Reading the interface between a minibinder and an Asl1-like protein

The target is an Asl1-like glycosyl hydrolase catalytic domain-containing protein from Dikarya, possibly just one domain of it: MTIQAAANNWNNLIVPVANKGTTLGSPSMCKQKDEDFLTPFKAKLNRDWDITSIHVNKPDLAGIKADVEHYRKYGKPIFVNEFACVHDQGRFNPCTDQNEINNFINDAVKYFNSQSDIVGFGASNGNGLGKVWPLTTSSGKLSETGKTYLRAIKNL

The starting design is an 83-residue minibinder: MKRKLDIEVKGILPDEDDEPEHVIFIVTVNPKDVTAEEIKEILEELEEFVLYRYKKYKIIRRIVQLNSSGQIQIILLGRRKES

Here is the predicted structure of the unmutated complex.
């Protein structure tokens, strides 16, 4: 979708939905490169977004913090629409070590919950995240990753 | 509910009775398939469904946005009621 087509859809379909109880989120983006869409998109809006929606695909807490800080430049509360453990240097390499994933989840959940401008977060269970990240097994039961995530959000 | 909604639920996992602090409810639609009035109707229907089905949660935010593919996401953020 072109930036102009996205702005037209925003102005014609999304802006009319906004009211006192309904807020508008930015197009959800991952990696700072993807925000090249957001700056020219924002310039074409009849009404600004109220919440900056992001995806966080990073291998560790330092990467998580860098992504969140980058998107703070828009001056809005942040919604972490999806997050997952991914080694993102050079290529998109999902994390494969269960201990690494467990540490990432505990760090991410603790960090997101500690930040007053992060209004919500959700773990990704999307395609292409490798064999270990998926929150459920092929039989539909919780994976070790899923158990870790559940424990992390319960301990908040 | 006037229409069947394909609702994605994050934070409640199928094999557990555990009740996470936060839950996210998402309906995704294509811009070509909806009017602004229909988006408002879907938001109301989603809220009614959530309040009926997930009684331990209150809705703290209602968000409408685009995703990176240009689809419209209609989102309710739920928080577990005081424990």
């Amino acid at each position: 979708m072109t930036i102009q087509a996205a702005a037209n859809n925003w102005n014609n379909l999304i802006v009319p939905v906004a009211n006192k109880g309904t807020t508008l989120g930015s197009p959800s983006m991952c990696k700072q490169k993807d925000e090249d869409f957001l700056t020219p998109f924002k310039a074409k809006l009849n009404r600004d977004w109220d919440i900056t929606s992001i995806h966080v695909n990073k291998p560790d807490l330092a990467g998580i913090k860098a992504d969140v800080e980058h998107y703070r430049k828009y001056g809005k509360p942040i919604f972490v629409n999806e997050f997952a453990c991914v080694h993102d240097q050079g290529r998109f390499n999902p994390c494969t070590d269960q201990n690494e994933i467990n540490n990432f989840i505990n760090d991410a959940v603790k960090y997101f919950n500690s930040q007053s401008d992060i209004v919500g977060f959700g773990a990704s269970n999307g395609n292409g995240l490798g064999k270990v990240w998926p929150l459920t097994t092929s039989s539909g039961k919780l994976s070790e990753t899923g158990k870790t995530y559940l424990r992390a959000i319960k301990n908040l | 509910m006037k229409r069947k909604l394909d609702i994605e639920v994050k934070g409640i996992l199928p094999d557990e009775d555990d009740e996470p602090e936060h839950v996210i409810f998402i309906v995704t639609v294509n811009p070509k398939d909806v009017t602004a009035e229909e988006i408002k109707e879907i938001l109301e229907e989603l809220e009614e469904f959530v309040l009926y089905r997930y009684k331990k949660y209150k809705i703290i935010r209602r968000i409408v946005q685009l995703n990176s593919s240009g689809q419209i996401q209609i989102i309710l953020l739920g928080r577990r009621k005081e424990s």

At the site, the binder's third strand pairs with the backbone of target Thr23, Gly25 and Ser28. Its helix lies against target Leu13, Pro16 and Val17, and a long loop reaches target Leu142, Leu150 and Ile153. Residues belong to the binder unless marked as the target's. All structures here are predicted, and every verdict on binding is computed from them, not measured.

Round 1 tries two swaps, Val64Leu and Ile72Leu. Val64, in the third strand, rests against target Ile14 and Val17, while Ile72, in the fourth, touches target Leu13. The predicted outcome for engagement of the target is a loss. Leu64 keeps the strand pairing and Leu72 moves to target Ile14, but Ala36 and Lys40 lose contacts. The reshaped side chains may nudge the helix away.

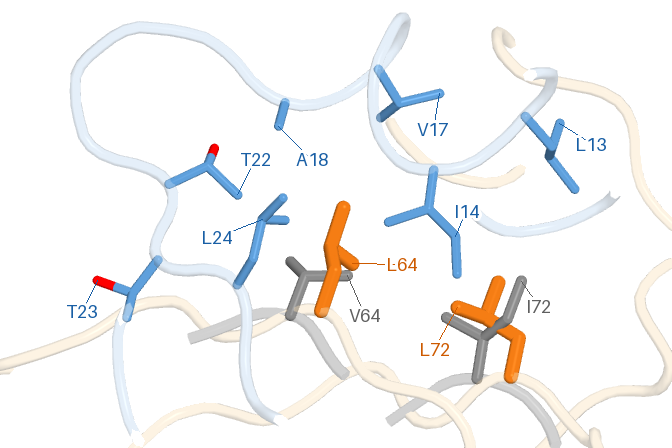
Val64Leu and Ile72Leu near target Leu13, Ile14 and Val17, with old side chains gray, new ones orange and target residues blue. In every panel, a dashed line is a polar contact in that particular model; some don't hold up in repeat predictions, and the text doesn't count them.

Round 2 makes the loop swaps Glu21Lys and Pro31Asn. Glu21 grazes target Ile153, and Pro31 leans on target Asn9. In the model, the pair seems to diminish affinity sharply. Lys21 only brushes target Leu156, Asn31 finds no lasting partner, and Pro20 leaves target Ile153. Either the charge reversal or the loss of proline's rigidity could be responsible.

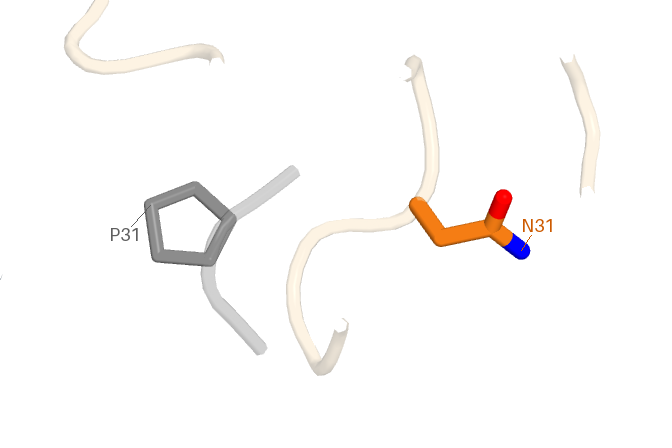
Pro31Asn, with the old binder laid onto the new pose and no target residue near enough to draw.

Round 3 combines Lys10Arg and Leu66Asn. Lys10, in the first strand, forms a salt bridge with target Glu82; Leu66, in the third, nestles among target Ala6, Ile14, Pro27 and Phe41. I'd call this a predicted loser for binding. Arg10 preserves the bridge, but Asn66 keeps only target Ile14 and loses the backbone pairing with target Ser28. A polar amide probably suits this greasy pocket poorly.

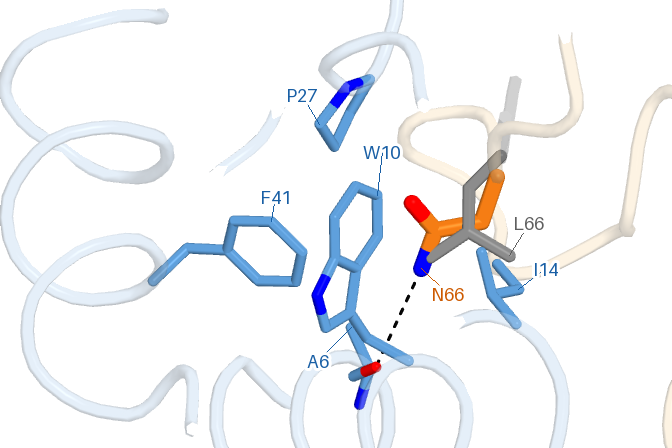
Leu66Asn among target Ala6, Ile14, Pro27 and Phe41.

Round 4 brings Arg62Val, Leu66Val and Gln73Met. Arg62 touches target Gly21 and pairs with target Thr23, Leu66 fills its pocket, and Gln73 skims target Ser28 and Asn81. Checked in silico, this looks like a large downgrade. Val62 stays paired and Met73 stays peripheral, while Val66 reaches only target Ile14. Valine may be too short for the pocket, though its effect is not isolated.

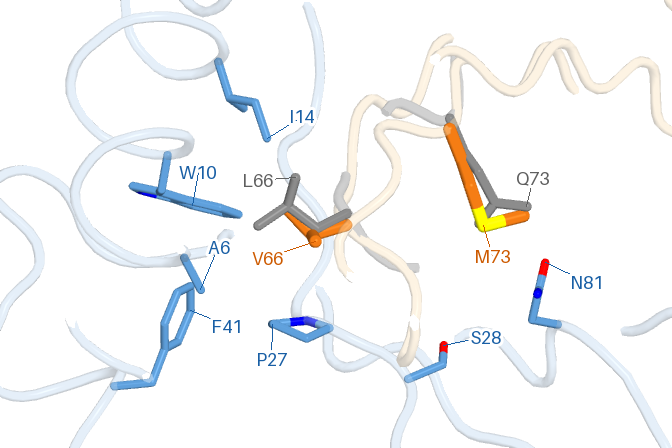
Leu66Val and Gln73Met with target Ile14, Pro27, Phe41 and Asn81.

Round 5 tests Asp15Glu, at a loop residue grazing target Gly140 and Lys141, and Leu66Tyr in the pocket. Bearing these swaps, the binder is predicted to bind less strongly. Glu15 remains marginal. Tyr66 hydrogen bonds to target Asn9 and meets target Trp10, but gives up target Ala6 and Phe41, and Pro31 loses its contact. The ring apparently cannot sit where leucine does.

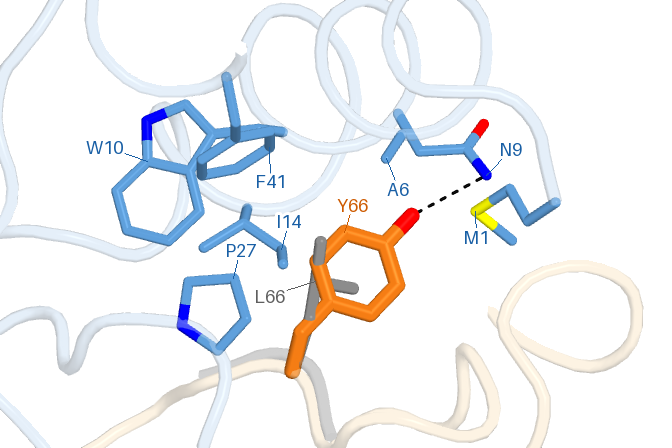
Leu66Tyr beside target Asn9, Trp10, Ile14 and Pro27.

Round 6 introduces Glu21Pro and Ser68Asn, at loop residues that lightly touch target Ile153 and Ser28, respectively. The computed outcome for engagement is an improvement, and both swaps enter the running best. Pro21 settles against target Ile153, Asn68 brushes target Ser28 and His55, and Lys10 gains target Gly122. Proline's nonpolar ring plausibly suits the isoleucine, but either swap could supply the gain.

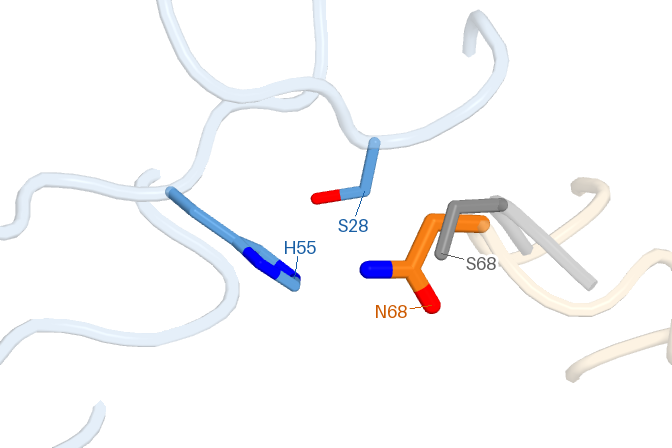
Ser68Asn near target Ser28 and His55.

Round 7 applies Ile12Leu and Ala36Ser to this new running best. Ile12, in the long loop, has no stable partner, while Ala36, in the helix, touches target Leu13 and Pro16. The swaps seem to leave predicted affinity about intact and are not kept. Leu12 remains unengaged, and Ser36 hydrogen bonds to the backbone of target Leu13, perhaps an even trade for alanine's packing.

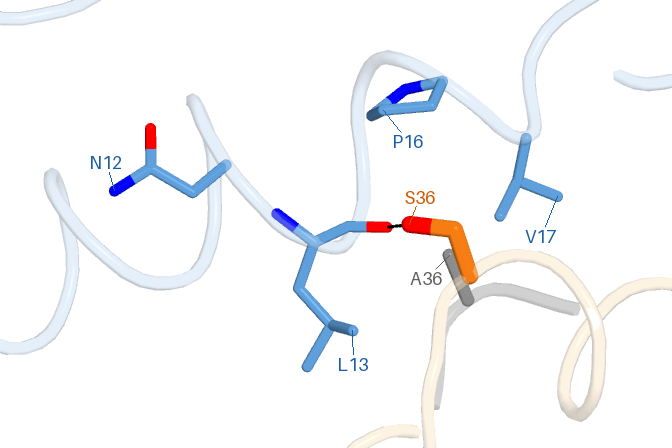
Ala36Ser beside target Asn12, Leu13, Pro16 and Val17.

Round 8 pairs Ala36Tyr with Gly70Ile. Ala36 sits against target Leu13 and Pro16, and Gly70, in the fourth strand, just reaches target Met1. I'd call the pair a heavy loser for predicted binding. The binder cannot be placed reliably, so there are no new contacts to interpret. Added bulk at either small residue is a possible cause.

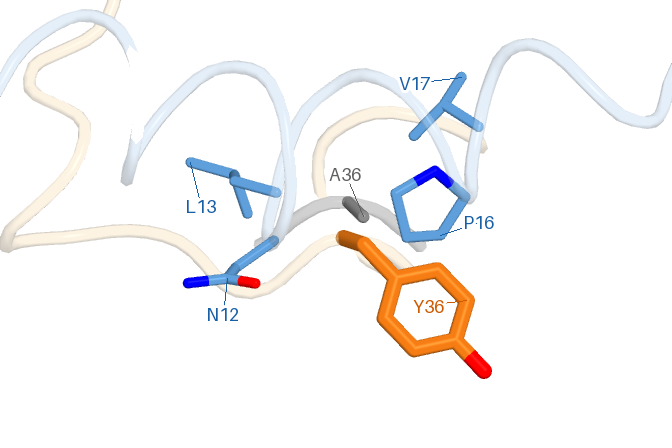
Ala36Tyr with target Asn12, Leu13, Pro16 and Val17.

Round 9 makes Ile39His, Arg62Glu and Gln73Trp. Ile39, in the helix, contacts target Leu13 and Val17; Arg62 lies along target Gly21 and Thr23; Gln73 grazes target Asn81. Checked in silico, it looks like a wash, and nothing carries forward. His39 bonds to the backbone of target Leu13, Glu62 bonds to target Thr22, and Trp73 rests on target Asn81. Strand pairing survives the charge reversal, suggesting that position 62 works mainly through its backbone.

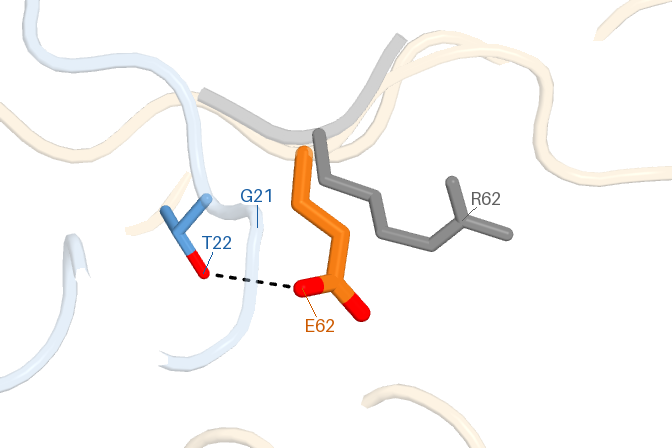
Arg62Glu next to target Gly21 and Thr22.

Round 10 tries Pro21Glu and Gln73Glu, where Pro21 rests on target Ile153 and Gln73 skims target Asn81. With these swaps, the binder is expected to bind far less strongly. Glu21 holds no contact, and Leu13 and Glu16 lose packing on target Leu142 and Leu150, respectively. Glu21 merely restores the starting residue, so the new charge at 73 may contribute, although its faint contact with target Asn81 does not show how.

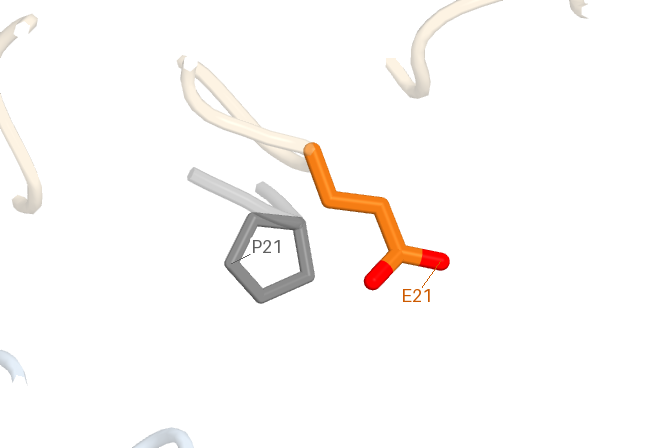
Pro21Glu, with the old binder overlaid on the new pose and no target residue within drawing range.

Round 11 tests Leu43His in the helix and Ile75Asp in the fourth strand, where the old side chains touch target Thr22 and Phe79, respectively. The modelled outcome for engagement is essentially no change, so the running best stands. Both contacts fade, but the long loop rearranges: Gly11 pairs with target Ala123 and Ile12 finds target Leu142. Those gains may offset the losses.

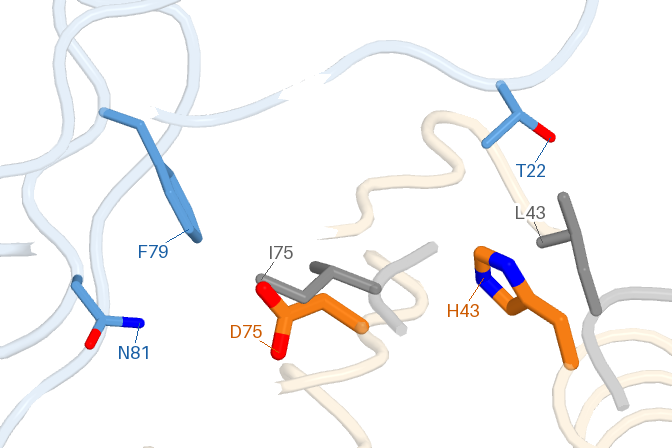
Ile75Asp and Leu43His with target Thr22, Phe79 and Asn81.

Round 12 combines Pro20Gly and Leu43Tyr. Pro20 leans on target Ile153, and Leu43 on target Thr22. Together they seem to diminish predicted affinity. Tyr43 maintains its contact, whereas Gly20 scarcely reaches its partner and contacts shift along the loop. Glycine's flexibility and missing side chain are the likelier cause, though Ala36 also slips off target Leu13.

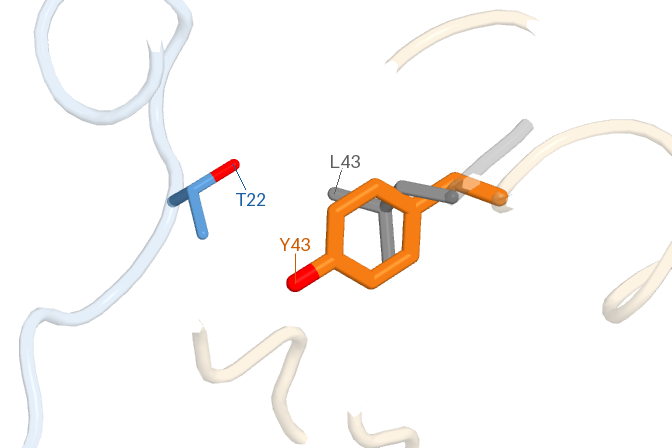
Leu43Tyr beside target Thr22.

Round 13 makes Ile39Val and Val64Ile. Both old residues touch target Val17, with Ile39 also on target Leu13 and Val64 on target Ile14. I'd call this a loser for modelled binding. Val39 no longer reaches target Leu13, and Ile64 adds target Thr22. As in round 1, a larger residue at 64 gains contact without evident benefit, hinting that valine already fits the space.

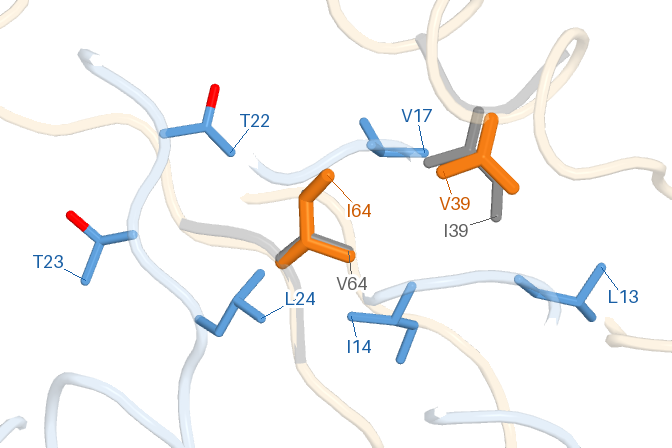
Val64Ile and Ile39Val around target Leu13, Ile14, Val17 and Thr22.

Round 14 brings Glu16Arg and Ile63Pro. Glu16, in the long loop, lies on target Leu142 and Leu150; Ile63, in the third strand, covers target Ile51 and Phe79. Checked in silico, this looks like a severe downgrade. Arg16 puts positive charge near target Lys154, and Pro63 loses most of the hydrophobic packing. Repulsion and proline's poor fit within a strand could both contribute.

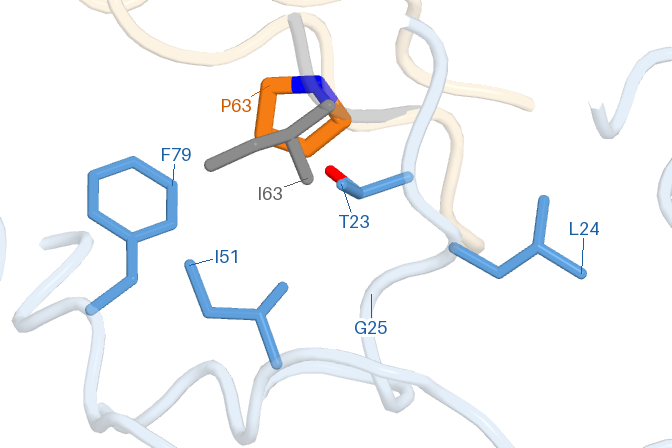
Ile63Pro near target Thr23, Ile51 and Phe79.

Round 15 tries Thr35Ile, Ala36Tyr and Gln65Met. Thr35 grazes target Leu13, Ala36 touches target Leu13 and Pro16, and Gln65, in the third strand, hydrogen bonds to target Ser53 and Asn81. Bearing all three, the binder is predicted to bind less strongly. Ile35 stays marginal and Tyr36 keeps alanine's partners, so tyrosine can be accommodated there. Met65 lies against target Gly25, Ser53 and Phe79, but lacks the amide's hydrogen bonds, a likely cost.

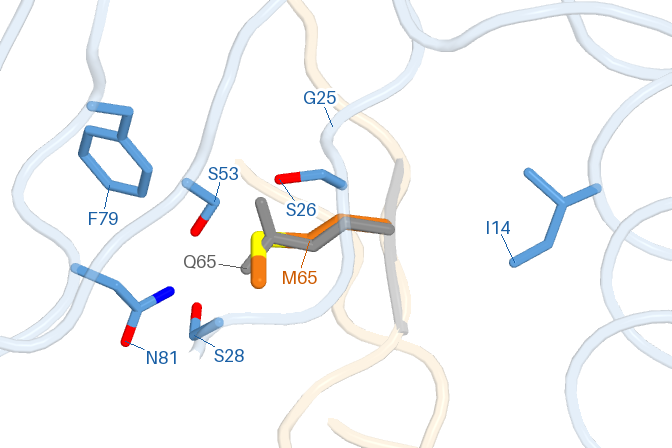
Gln65Met among target Gly25, Ser53, Phe79 and Asn81.

Round 16 joins Glu19Asp, Val64Tyr and Leu66Tyr. Glu19 rests on target Lys154, while Val64 and Leu66 both contact target Ile14 from the paired strand. The set seems to diminish computed affinity greatly, and no trustworthy arrangement of the complex emerges. Since Tyr66 still docks in round 5, crowding from another ring at 64 is a reasonable guess.

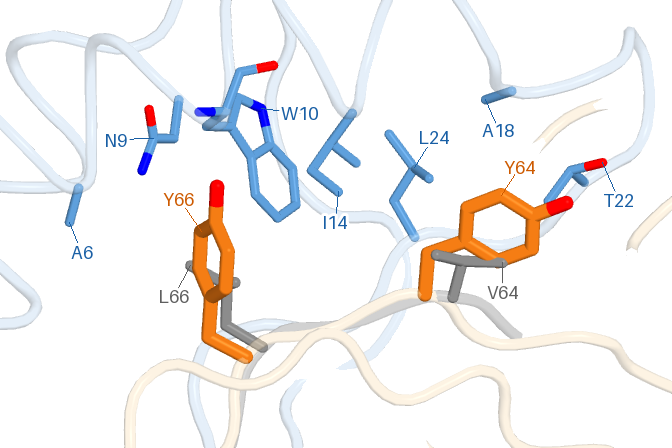
Leu66Tyr and Val64Tyr with target Trp10, Ile14, Thr22 and Leu24.

Round 17 makes Asp18Tyr, Pro21Glu and Ala36Ser. Asp18, in the long loop, now lacks a regular partner; Pro21 touches target Ile153, and Ala36 target Leu13 and Pro16. I'd call the trio a predicted winner for binding, and it becomes the running best. Tyr18 lies against target Leu142 and bonds to its backbone, Glu21 holds target Ile153, and Ser36 bonds to the backbone of target Asn12 and Leu13. Gly11 also gains bonds to target Ala123 and Asn125. Tyr18 may anchor the loop, since the other swaps appear earlier without a gain, but it is never tested alone.

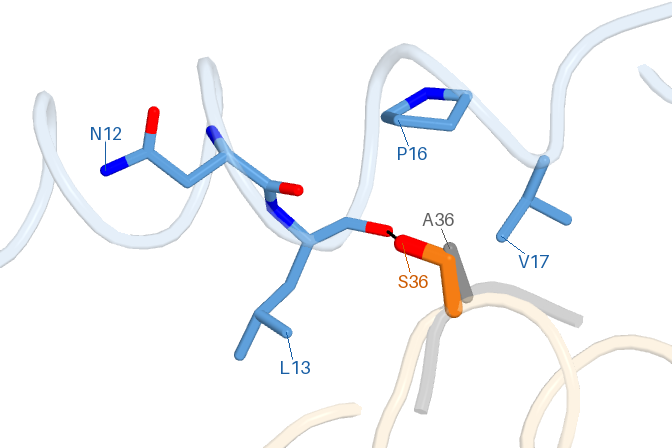
Ala36Ser alongside target Asn12, Leu13 and Pro16.

Round 18 tests Ile12Leu, Arg61Lys and Asn68Ser. Ile12 now sits among target Leu142, Tyr149 and Leu150, Arg61 touches target Val119 and bonds to its backbone, and Asn68 skims target Ser28 and Cys30. Checked in silico, the result looks about even, and the swaps are dropped. Leu12 adds target Leu135, Lys61 keeps the packing without the bond, and Ser68 stays peripheral. Tyr18 loses its hydrogen bond too, suggesting that bond is dispensable.

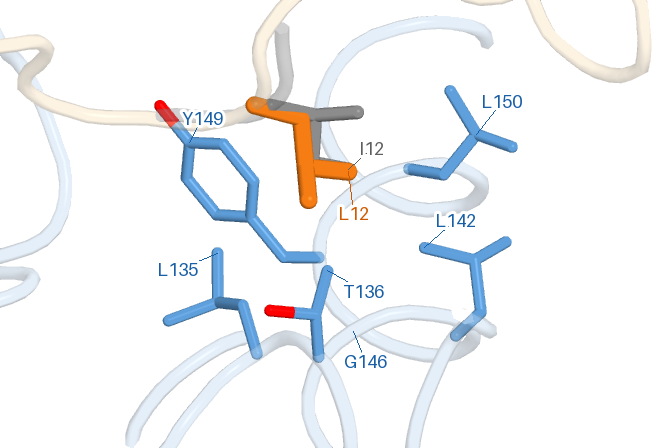
Ile12Leu among target Leu135, Leu142, Tyr149 and Leu150.

Round 19 pairs Tyr18Gly with Ile24Met. Tyr18 holds target Leu142, and Ile24, in the second strand, contacts target Phe79 and Phe121. So altered, the binder is predicted to bind much less strongly. Gly18 only brushes target Leu150 and Lys154, Met24 loses target Phe121, and Gly11 unpairs from target Ala123. This fits an anchoring role for tyrosine, though methionine may share the blame.

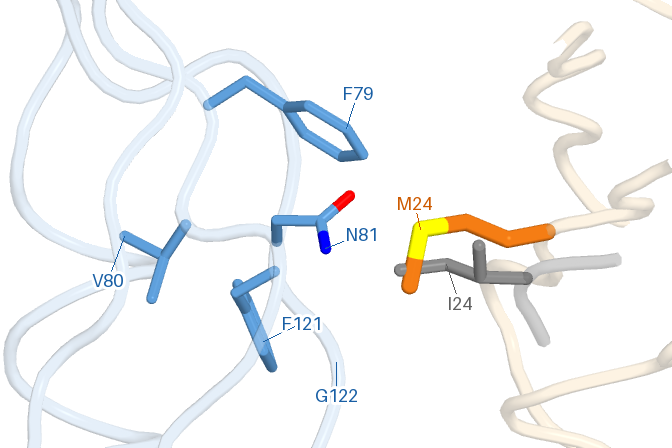
Ile24Met near target Phe79, Asn81 and Phe121.

The overall best is the design from round 17, which differs from the start by Asp18Tyr, Ala36Ser and Ser68Asn and has a confidently predicted interface: MKRKLDIEVKGILPDEDYEPEHVIFIVTVNPKDVTSEEIKEILEELEEFVLYRYKKYKIIRRIVQLNNSGQIQIILLGRRKES

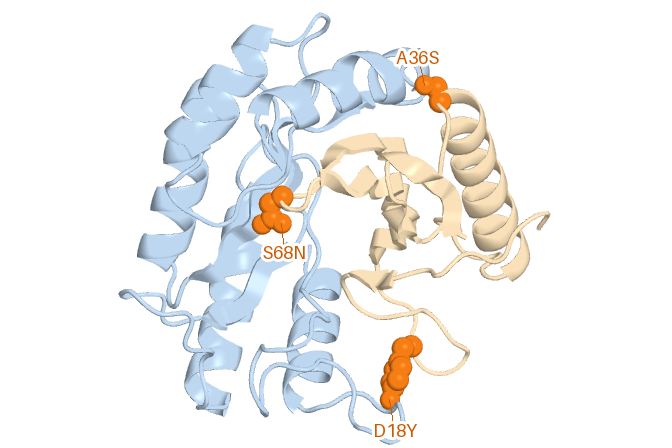
The whole complex, with the target pale blue, the binder pale orange and side chains that differ from the start as orange spheres.

Against this target, the predictions favor a third strand paired with target Thr23, Gly25 and Ser28 and carrying closely fitted side chains: Ile63 on target Ile51 and Phe79, compact Val64 on target Ile14 and Val17, polar Gln65 bonding to target Ser53 and Asn81, and Leu66 in the hydrophobic pocket. Around that strand, they favor a small residue at 36, Ile24 against target Phe79 and Phe121, and a loop that lays Ile12 and Tyr18 on target Leu142, with a positive residue at 10 beside target Glu82. Positions 43, 61, 62 and 75 appear more forgiving.

Because every round combines swaps, advice on single positions remains an inference. The predictions argue against enlarging Val64, making Leu66 shorter, polar or aromatic, removing the amide at 65, putting proline in the paired strand, placing glycine at 18 or 20, and bringing positive charge close to target Lys154.